# Notebook: a minibinder against a Pedobacter thioredoxin domain-containing protein

The target is a thioredoxin domain-containing protein from Pedobacter, and the sequence shown may be one domain of it. The binder is an 85-residue minibinder built from three helices. Everything said here about structure and binding is computed; nothing has been measured, and whether any of these designs binds in reality is unknown.

Target sequence: MKSSDLKILSLMLLLLFTSSVKGQLKAVSWKKISGITLQNKNGKNQNIAPTGLTVLVFLSPECPLCRNYIPVLNALQKKYTEVRIFGIFPGAAYTAKQISDFQNEYKVSFNMLIDRKKELTHHLKATTTPECILISKLGAIPYRGLIDNWASGLGQKRKVTTEKFLENAIDDVLNQRIPATSQTKPVGCLINDI

Starting binder sequence: GKRRVRIIFRIAREILRELSGSDDADEDEVEELQEMLQILEDRFDSNGGDVSAHFYRDLKVFVSFLIELYFEVERRKRRRRRRRR

Modelled complex:
């Protein structure tokens, strides 16, 4: 057994004794994410840099649930100016012009990027619009899933949102806490493979 | 505690130095892990060694990537040796 194999075993043992973290650990490589070229609303290439706590929200302009969540996402961007929110539009079905028109019509106040080849969508294994993923500067995913529980089932909408999953996760991470809920099952429109 | 974190940092830096010198290690992957370690060390020092659950989550993420890279490099070495035969 090589000296480096013993060092790896030591790391595993030290983490087992030093950590009792609830939930499943999930993470992504920022180098891989930053290497994926997306298209902005002006038709120019753009990449996402790992500058801090980031929210990726998978959206479709044709999804009514996505449209209804724009005001919630705008409010989150306004409340948490240190957090970067990116709306990710998977696939080649929408032009930069159509995304720009969507921005104007629905008064979107956060960044919008087109994932034409679905490279980011597939890398993050997103399945649904809307689906959000909260990513730390180091690539941890402290939360993914629903924005909140307002529309938590088919044809079922609450009069009052009782669980603000994304907002609570952002607040927990900014205050150096682990979100109590790390994953929810997104509800919405399925992202088609091409 | 603080002592375990310092031991983890020392061991991780030793492994990264070995990977940095390996022909089978991707330079960009090693650099990413070196940057992650530096961020974690700076946070640890800035807080006087006080650690939160959030810090331990990030440390575990880093160690998980380090372990994954180590074994991937070992697998690349074994493939290279088999092809020489």

The site centres on a greasy helix near the start of the target, running roughly from Ser4 to Thr18 and lined with Leu11, Leu14, Leu15 and Phe17. Two charges, Asp5 and Lys7, sit among those hydrophobic residues. Around the helix lie Val21, Leu25 and Ala27, then Trp30 and Lys31, a loop from Ser136 to Pro142, and a patch formed by Val173, Gln176, Arg177 and Ile178.

The starting binder has no reliably modelled pose, so its contacts cannot be read. Each design below changes one or two residues of the current lead, and its mutations are carried forward only if it scores above that lead.

## 1. E18R and L40M

This design puts arginine in place of Glu18 in binder helix 1 and methionine in place of Leu40 in helix 2. It scores below the starting binder, which remains the current lead. The first mutation reverses a charge in a binder already rich in arginine; the second exchanges one hydrophobic side chain for a more flexible one. Neither version has a dependable pose, so the contacts cannot explain the drop.

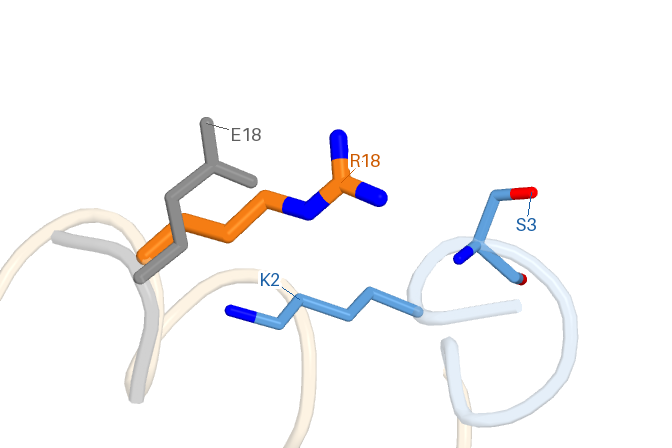
Close-up of E18R, with the old binder laid onto the new pose: old side chain gray, new one orange, target residues Lys2 and Ser3 blue. Throughout, dashed lines are the polar contacts of just the one model drawn; the description keeps to bonds found in a majority of the models.

## 2. V61L and L66V

Both mutations fall in binder helix 3, where Val61 becomes leucine and Leu66 becomes valine. Computed binding goes down, and the starting binder stays in front. The pair adds bulk at one position and trims it at the other, leaving both hydrophobic. That changes shape rather than polarity, but without a trustworthy pose no contact can be blamed.

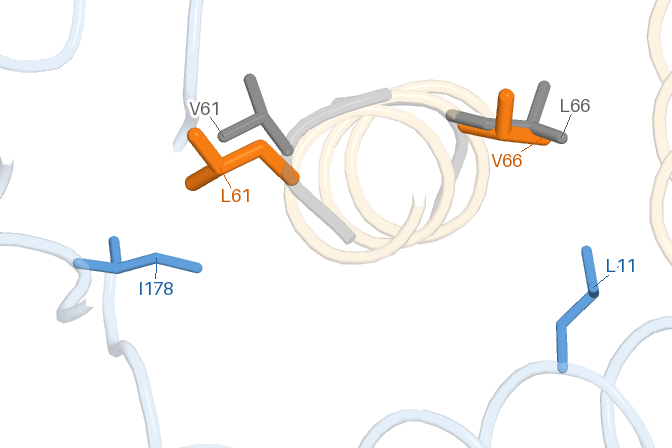
Close-up of V61L and L66V, with the old binder laid onto the new pose, beside target residues Leu11 and Ile178.

## 3. I39V and V61M

Here Ile39 in binder helix 2 is shortened to valine, and Val61 in helix 3 is lengthened to methionine. The modelled interface deteriorates, so neither mutation is kept. Both changes again preserve hydrophobic character while altering size. The pose is still too uncertain to show what either side chain does against the target.

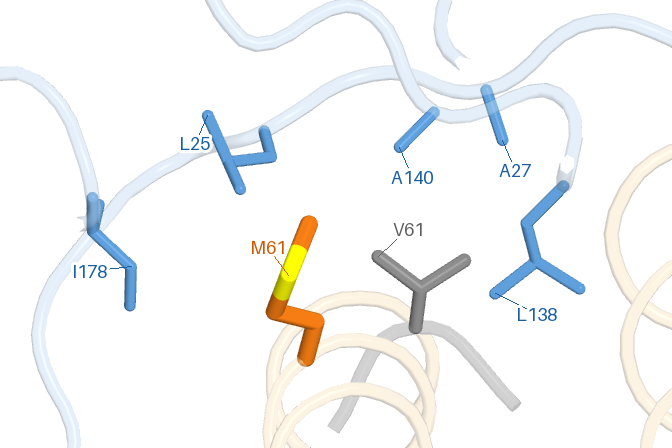
Close-up of V61M, with target residues Leu25, Ala27, Leu138, Ala140 and Ile178.

## 4. I11V and V61N

Ile11 in binder helix 1 becomes valine, while Val61 in helix 3 becomes asparagine. This design also scores below the current lead, which is still the starting binder. Asparagine is the larger chemical departure, placing a polar amide where a hydrophobic side chain was. Whether that matters more than the trimmed Ile11 cannot be told, because the two come together and the pose is unclear.

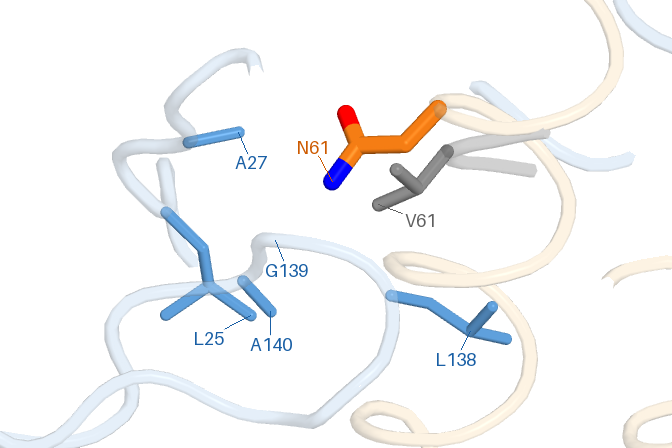
Close-up of V61N, with target residues Leu25, Ala27, Leu138, Gly139 and Ala140.

## 5. D58Y

A single mutation turns Asp58, in binder helix 3, into tyrosine. Computed binding goes down, and aspartate is retained. A small negative side chain has been replaced by a large aromatic one. The effect belongs to this mutation alone, but its cause stays open, since neither version has a pose firm enough to interpret.

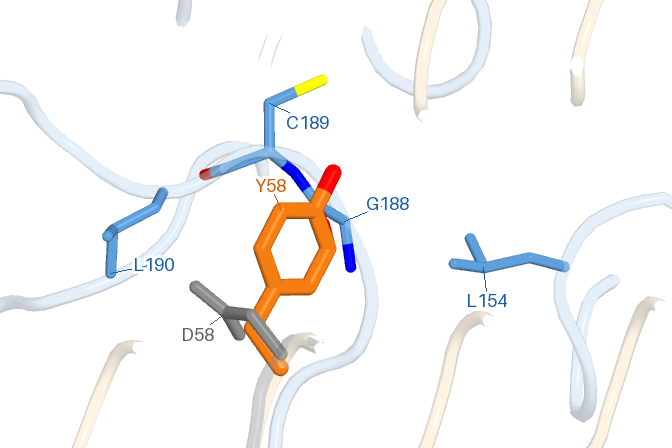
Close-up of D58Y, with the old binder laid onto the new pose, beside target residues Leu154, Gly188, Cys189 and Leu190.

## 6. A53Q and K60A

Two more helix 3 positions change: Ala53 becomes glutamine and Lys60 becomes alanine. The modelled interface improves by a large margin, and this design becomes the current lead. Contacts for the old residues were unreadable. In the new pose, Gln53 only grazes the target's Ile178, whereas Ala60 sits against Phe17, Val21 and Leu25. Removing a positive charge from such hydrophobic surroundings probably helps, but the mutations arrive together and the gain cannot be divided between them.

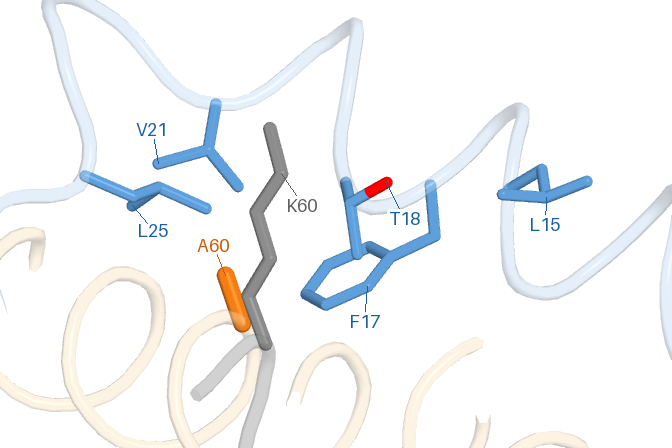
Close-up of K60A, with target residues Leu15, Phe17, Thr18, Val21 and Leu25.

## 7. R57L

Arg57 of the binder, one helical turn before Ala60, becomes leucine. The design scores above the current lead and replaces it. Arg57 had rested against the target's Ile178; Leu57 now touches Ala140. The whole binder also shifts: Arg4 gains contact with Leu14 and a hydrogen bond to the backbone of Phe17, while Ile8 trades Phe17 for Leu11 and Ile11 leaves Ser10 and Leu13. A likely reason for the gain is that leucine suits this nonpolar surface better than a charged side chain, though the shift may contribute.

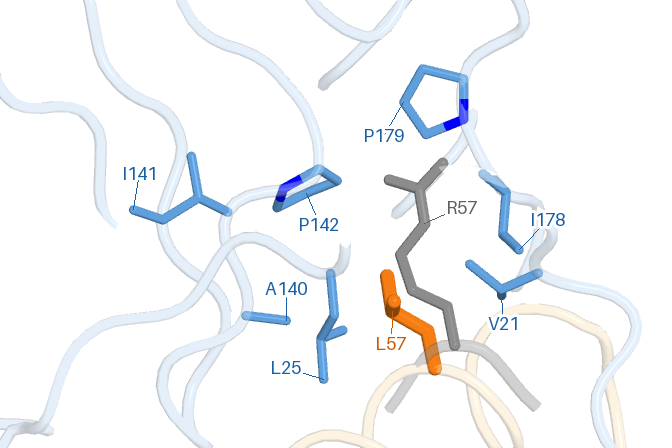
Close-up of R57L, with target residues Val21, Leu25, Ala140, Ile141, Pro142, Ile178 and Pro179.

## 8. E14I and Q53K

Glu14 in binder helix 1 becomes isoleucine, and Gln53 in helix 3 becomes lysine. Computed binding goes down, so Glu14 and Gln53 stay. Glu14 had formed a salt bridge with the target's Lys7; Ile14 finds no steady partner. Lys53 keeps the contact with Ile178 that Gln53 had. The pose moves too, costing Arg4 its contacts with Leu14 and the Phe17 backbone. Loss of the opposite-charge pair plausibly contributes, but the double change leaves that unproven.

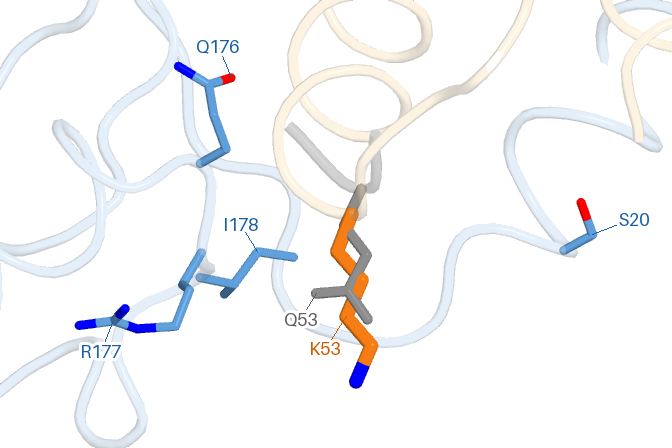
Close-up of Q53K, with target residues Ser20, Gln176, Arg177 and Ile178.

## 9. E32Y and H54M

Glu32 in binder helix 2 becomes tyrosine, and His54 in helix 3 becomes methionine. This design scores far above the current lead and takes its place. Glu32 had touched Lys31 and hydrogen-bonded to Ser29 and to the backbone of Lys31. Tyr32 lies against both Trp30 and Lys31 and hydrogen-bonds to the Trp30 backbone.

His54 had met Val173 and Gln176; Met54 keeps both and adds Arg177 and Ile178. Elsewhere, the binder's Asp28 gains a salt bridge with Lys31, and Gln53 gains a backbone-to-backbone hydrogen bond with Gln176. The wider nonpolar and aromatic contact probably helps, with no way to say which mutation matters more.

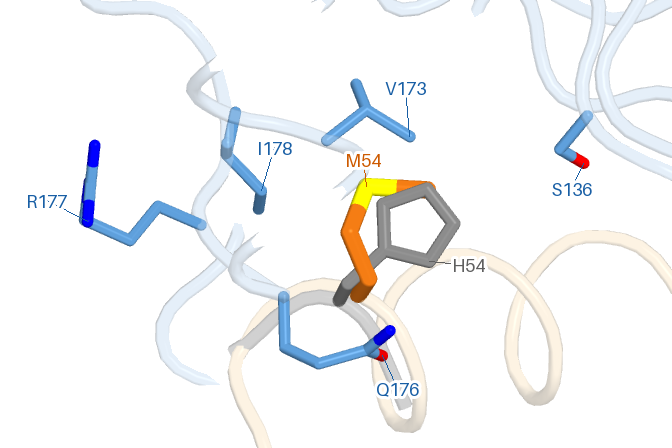
Close-up of H54M, with target residues Ser136, Val173, Gln176, Arg177 and Ile178.

## 10. A60L

Ala60 in binder helix 3 is enlarged to leucine. Computed binding is essentially unchanged, and the current lead keeps its alanine. Both side chains touch the same two target residues, Leu15 and Leu25, while the binder's Ile15 loses its contact with Leu11. The extra bulk reaches no new partner, which may be why it brings no gain.

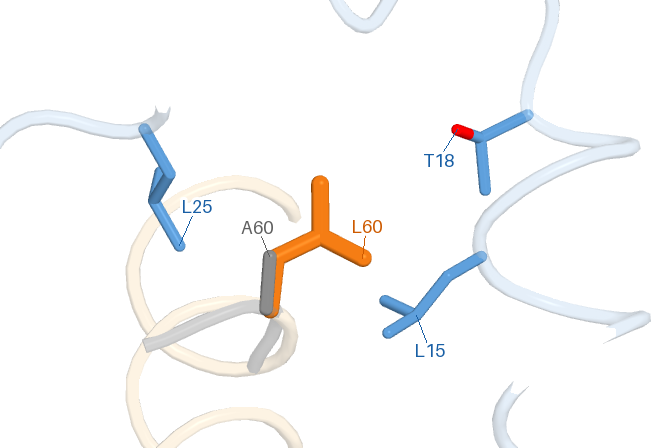
Close-up of A60L, with target residues Leu15, Thr18 and Leu25.

## 11. S52Q and M54Y

Ser52, in the loop before binder helix 3, becomes glutamine, and Met54 becomes tyrosine. The modelled interface deteriorates sharply, so both mutations are dropped. Ser52 had hydrogen-bonded to the target's Gln176; Gln52 still touches that residue but loses the bond. Tyr54 reaches Ser136 and Pro142 yet gives up Ile178.

Further away, Asp28 loses its contact with Lys31, and Gln53 loses its backbone hydrogen bond with Gln176. The larger side chains may disturb this crowded corner, but the pair cannot be separated here.

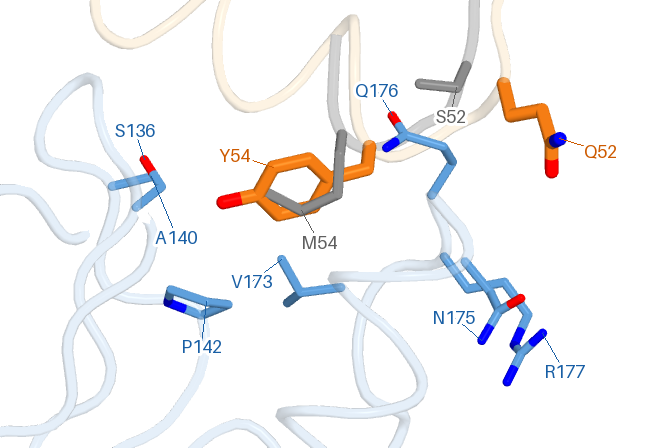
Close-up of M54Y and S52Q, with target residues Ser136, Ala140, Pro142, Val173, Asn175, Gln176 and Arg177.

## 12. M54D

Met54 alone becomes aspartate. The design scores below the current lead, and methionine stays. Met54 had covered Val173, Gln176, Arg177 and Ile178; Asp54 touches only Gln176 and loses the backbone-to-backbone hydrogen bond there. Ser52 loses its hydrogen bond to Gln176 as well. A short, charged side chain is probably a poor replacement for a long hydrophobic one beside Val173 and Ile178.

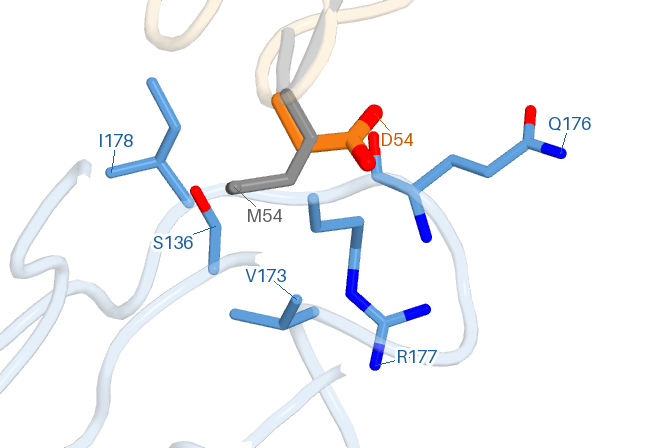
Close-up of M54D, with target residues Ser136, Val173, Gln176, Arg177 and Ile178.

## 13. Y32H and S52T

Tyr32 in binder helix 2 becomes histidine, and Ser52 in the loop becomes threonine. Computed binding holds about level, so the current lead is unchanged. His32 gives up the hydrogen bond to the Trp30 backbone but still rests against Trp30 and Lys31. Thr52 preserves both the hydrogen bond and the contact with Gln176. Keeping an aromatic ring at one position and a small hydroxyl side chain at the other may account for the small effect, although opposing effects could also cancel.

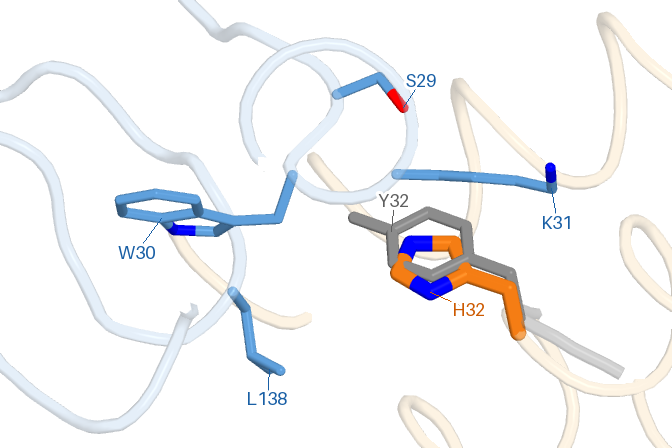
Close-up of Y32H, with target residues Ser29, Trp30, Lys31 and Leu138.

## 14. E14R and Y56Q

Glu14 in binder helix 1 becomes arginine, and Tyr56 in helix 3 becomes glutamine. The result is about even with the current lead, which stands. Arg14 exchanges the salt bridge with Lys7 for one with Asp5. Gln56 leaves Thr18 and Ser19 and instead hydrogen-bonds to Ser20.

The pose shifts, and Ile7 and Ile8 lose their respective contacts with Leu14 and Leu11. One charge pair replacing another plausibly limits the cost at position 14, though Y56Q may mask some of it.

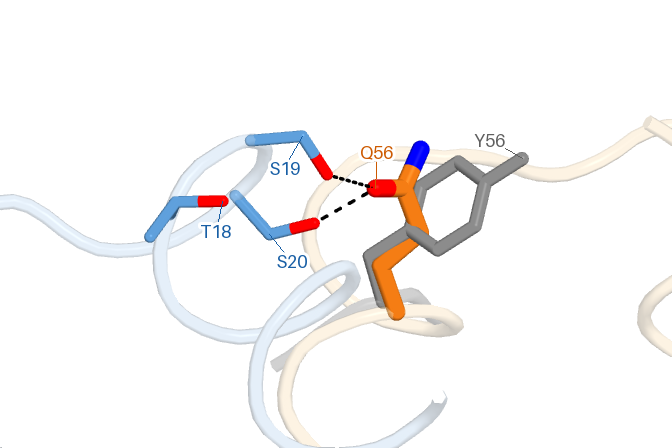
Close-up of Y56Q, with target residues Thr18, Ser19 and Ser20.

## 15. R4M and E41I

Arg4 in binder helix 1 becomes methionine, and Glu41 in helix 2 becomes isoleucine. Computed binding barely moves, and neither mutation is adopted. Arg4 had touched Leu14 and Thr18, whereas Met4 touches Phe17. Position 41 has no steady target contact in either form. Nearby, Ile8 and Ile11 swap some helix contacts for others, so the lack of change may reflect one set of hydrophobic contacts standing in for another.

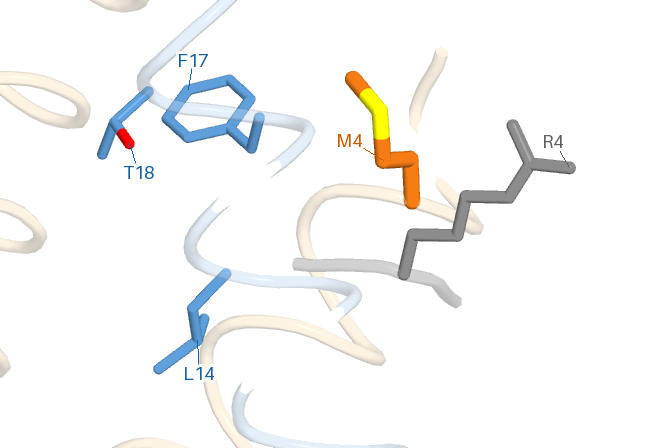
Close-up of R4M, with target residues Leu14, Phe17 and Thr18.

## The best design

The best design is the one from entry 9. It carries A53Q, K60A, R57L, E32Y and H54M, has a confidently modelled interface, and scores far above the starting binder.

Final binder sequence: GKRRVRIIFRIAREILRELSGSDDADEDEVEYLQEMLQILEDRFDSNGGDVSQMFYLDLAVFVSFLIELYFEVERRKRRRRRRRR

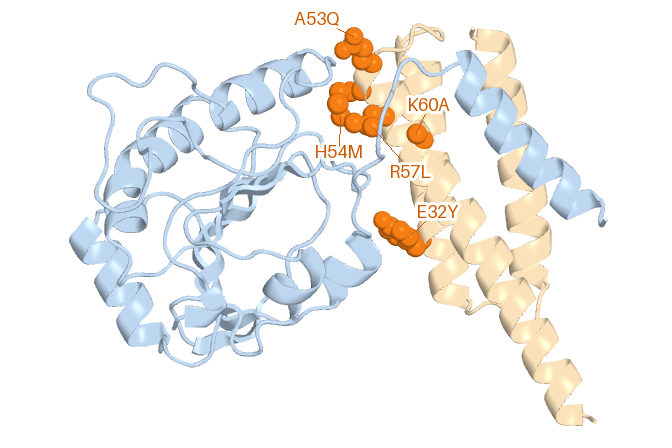
The whole final complex, with the target pale blue, the binder pale orange, and the side chains that differ from the start shown as orange spheres.

## What this target wants from a binder

The predictions favor a hydrophobic core in binder helix 3. Leu57 meets Val21, Ala140 and Ile178, and replacing the arginine there helped by itself. Ala60 sits by Leu15 and Leu25, where leucine does equally well, so a nonpolar side chain appears to matter more than its size. Val61 lies against Leu25, Ala27 and Ala140; leucine, methionine and asparagine all came with lower scores, but always alongside another mutation.

Position 54 favors a long, flexible, nonpolar side chain across Val173 and Ile178. Aspartate is unfavorable there by itself, and tyrosine did badly in company with S52Q. Next to it, position 52 seems to suit a small hydroxyl side chain that can hydrogen-bond to Gln176.

At the edges, an aromatic residue at position 32 suits Trp30 and Lys31, with Asp28 pairing with Lys31 alongside. Position 14 seems to want a charge with an opposite partner, either glutamate for Lys7 or arginine for Asp5. In helix 1, Ile7, Ile8, Ile11 and Ile15 cover the target's greasy helix, while position 4 tolerates arginine or methionine.

The things to avoid, as far as these predictions go, are charges facing the hydrophobic surface, bulky replacements around positions 52 and 54, and the loss of a charged partner at position 14. The paired mutations leave the last two less certain than the first.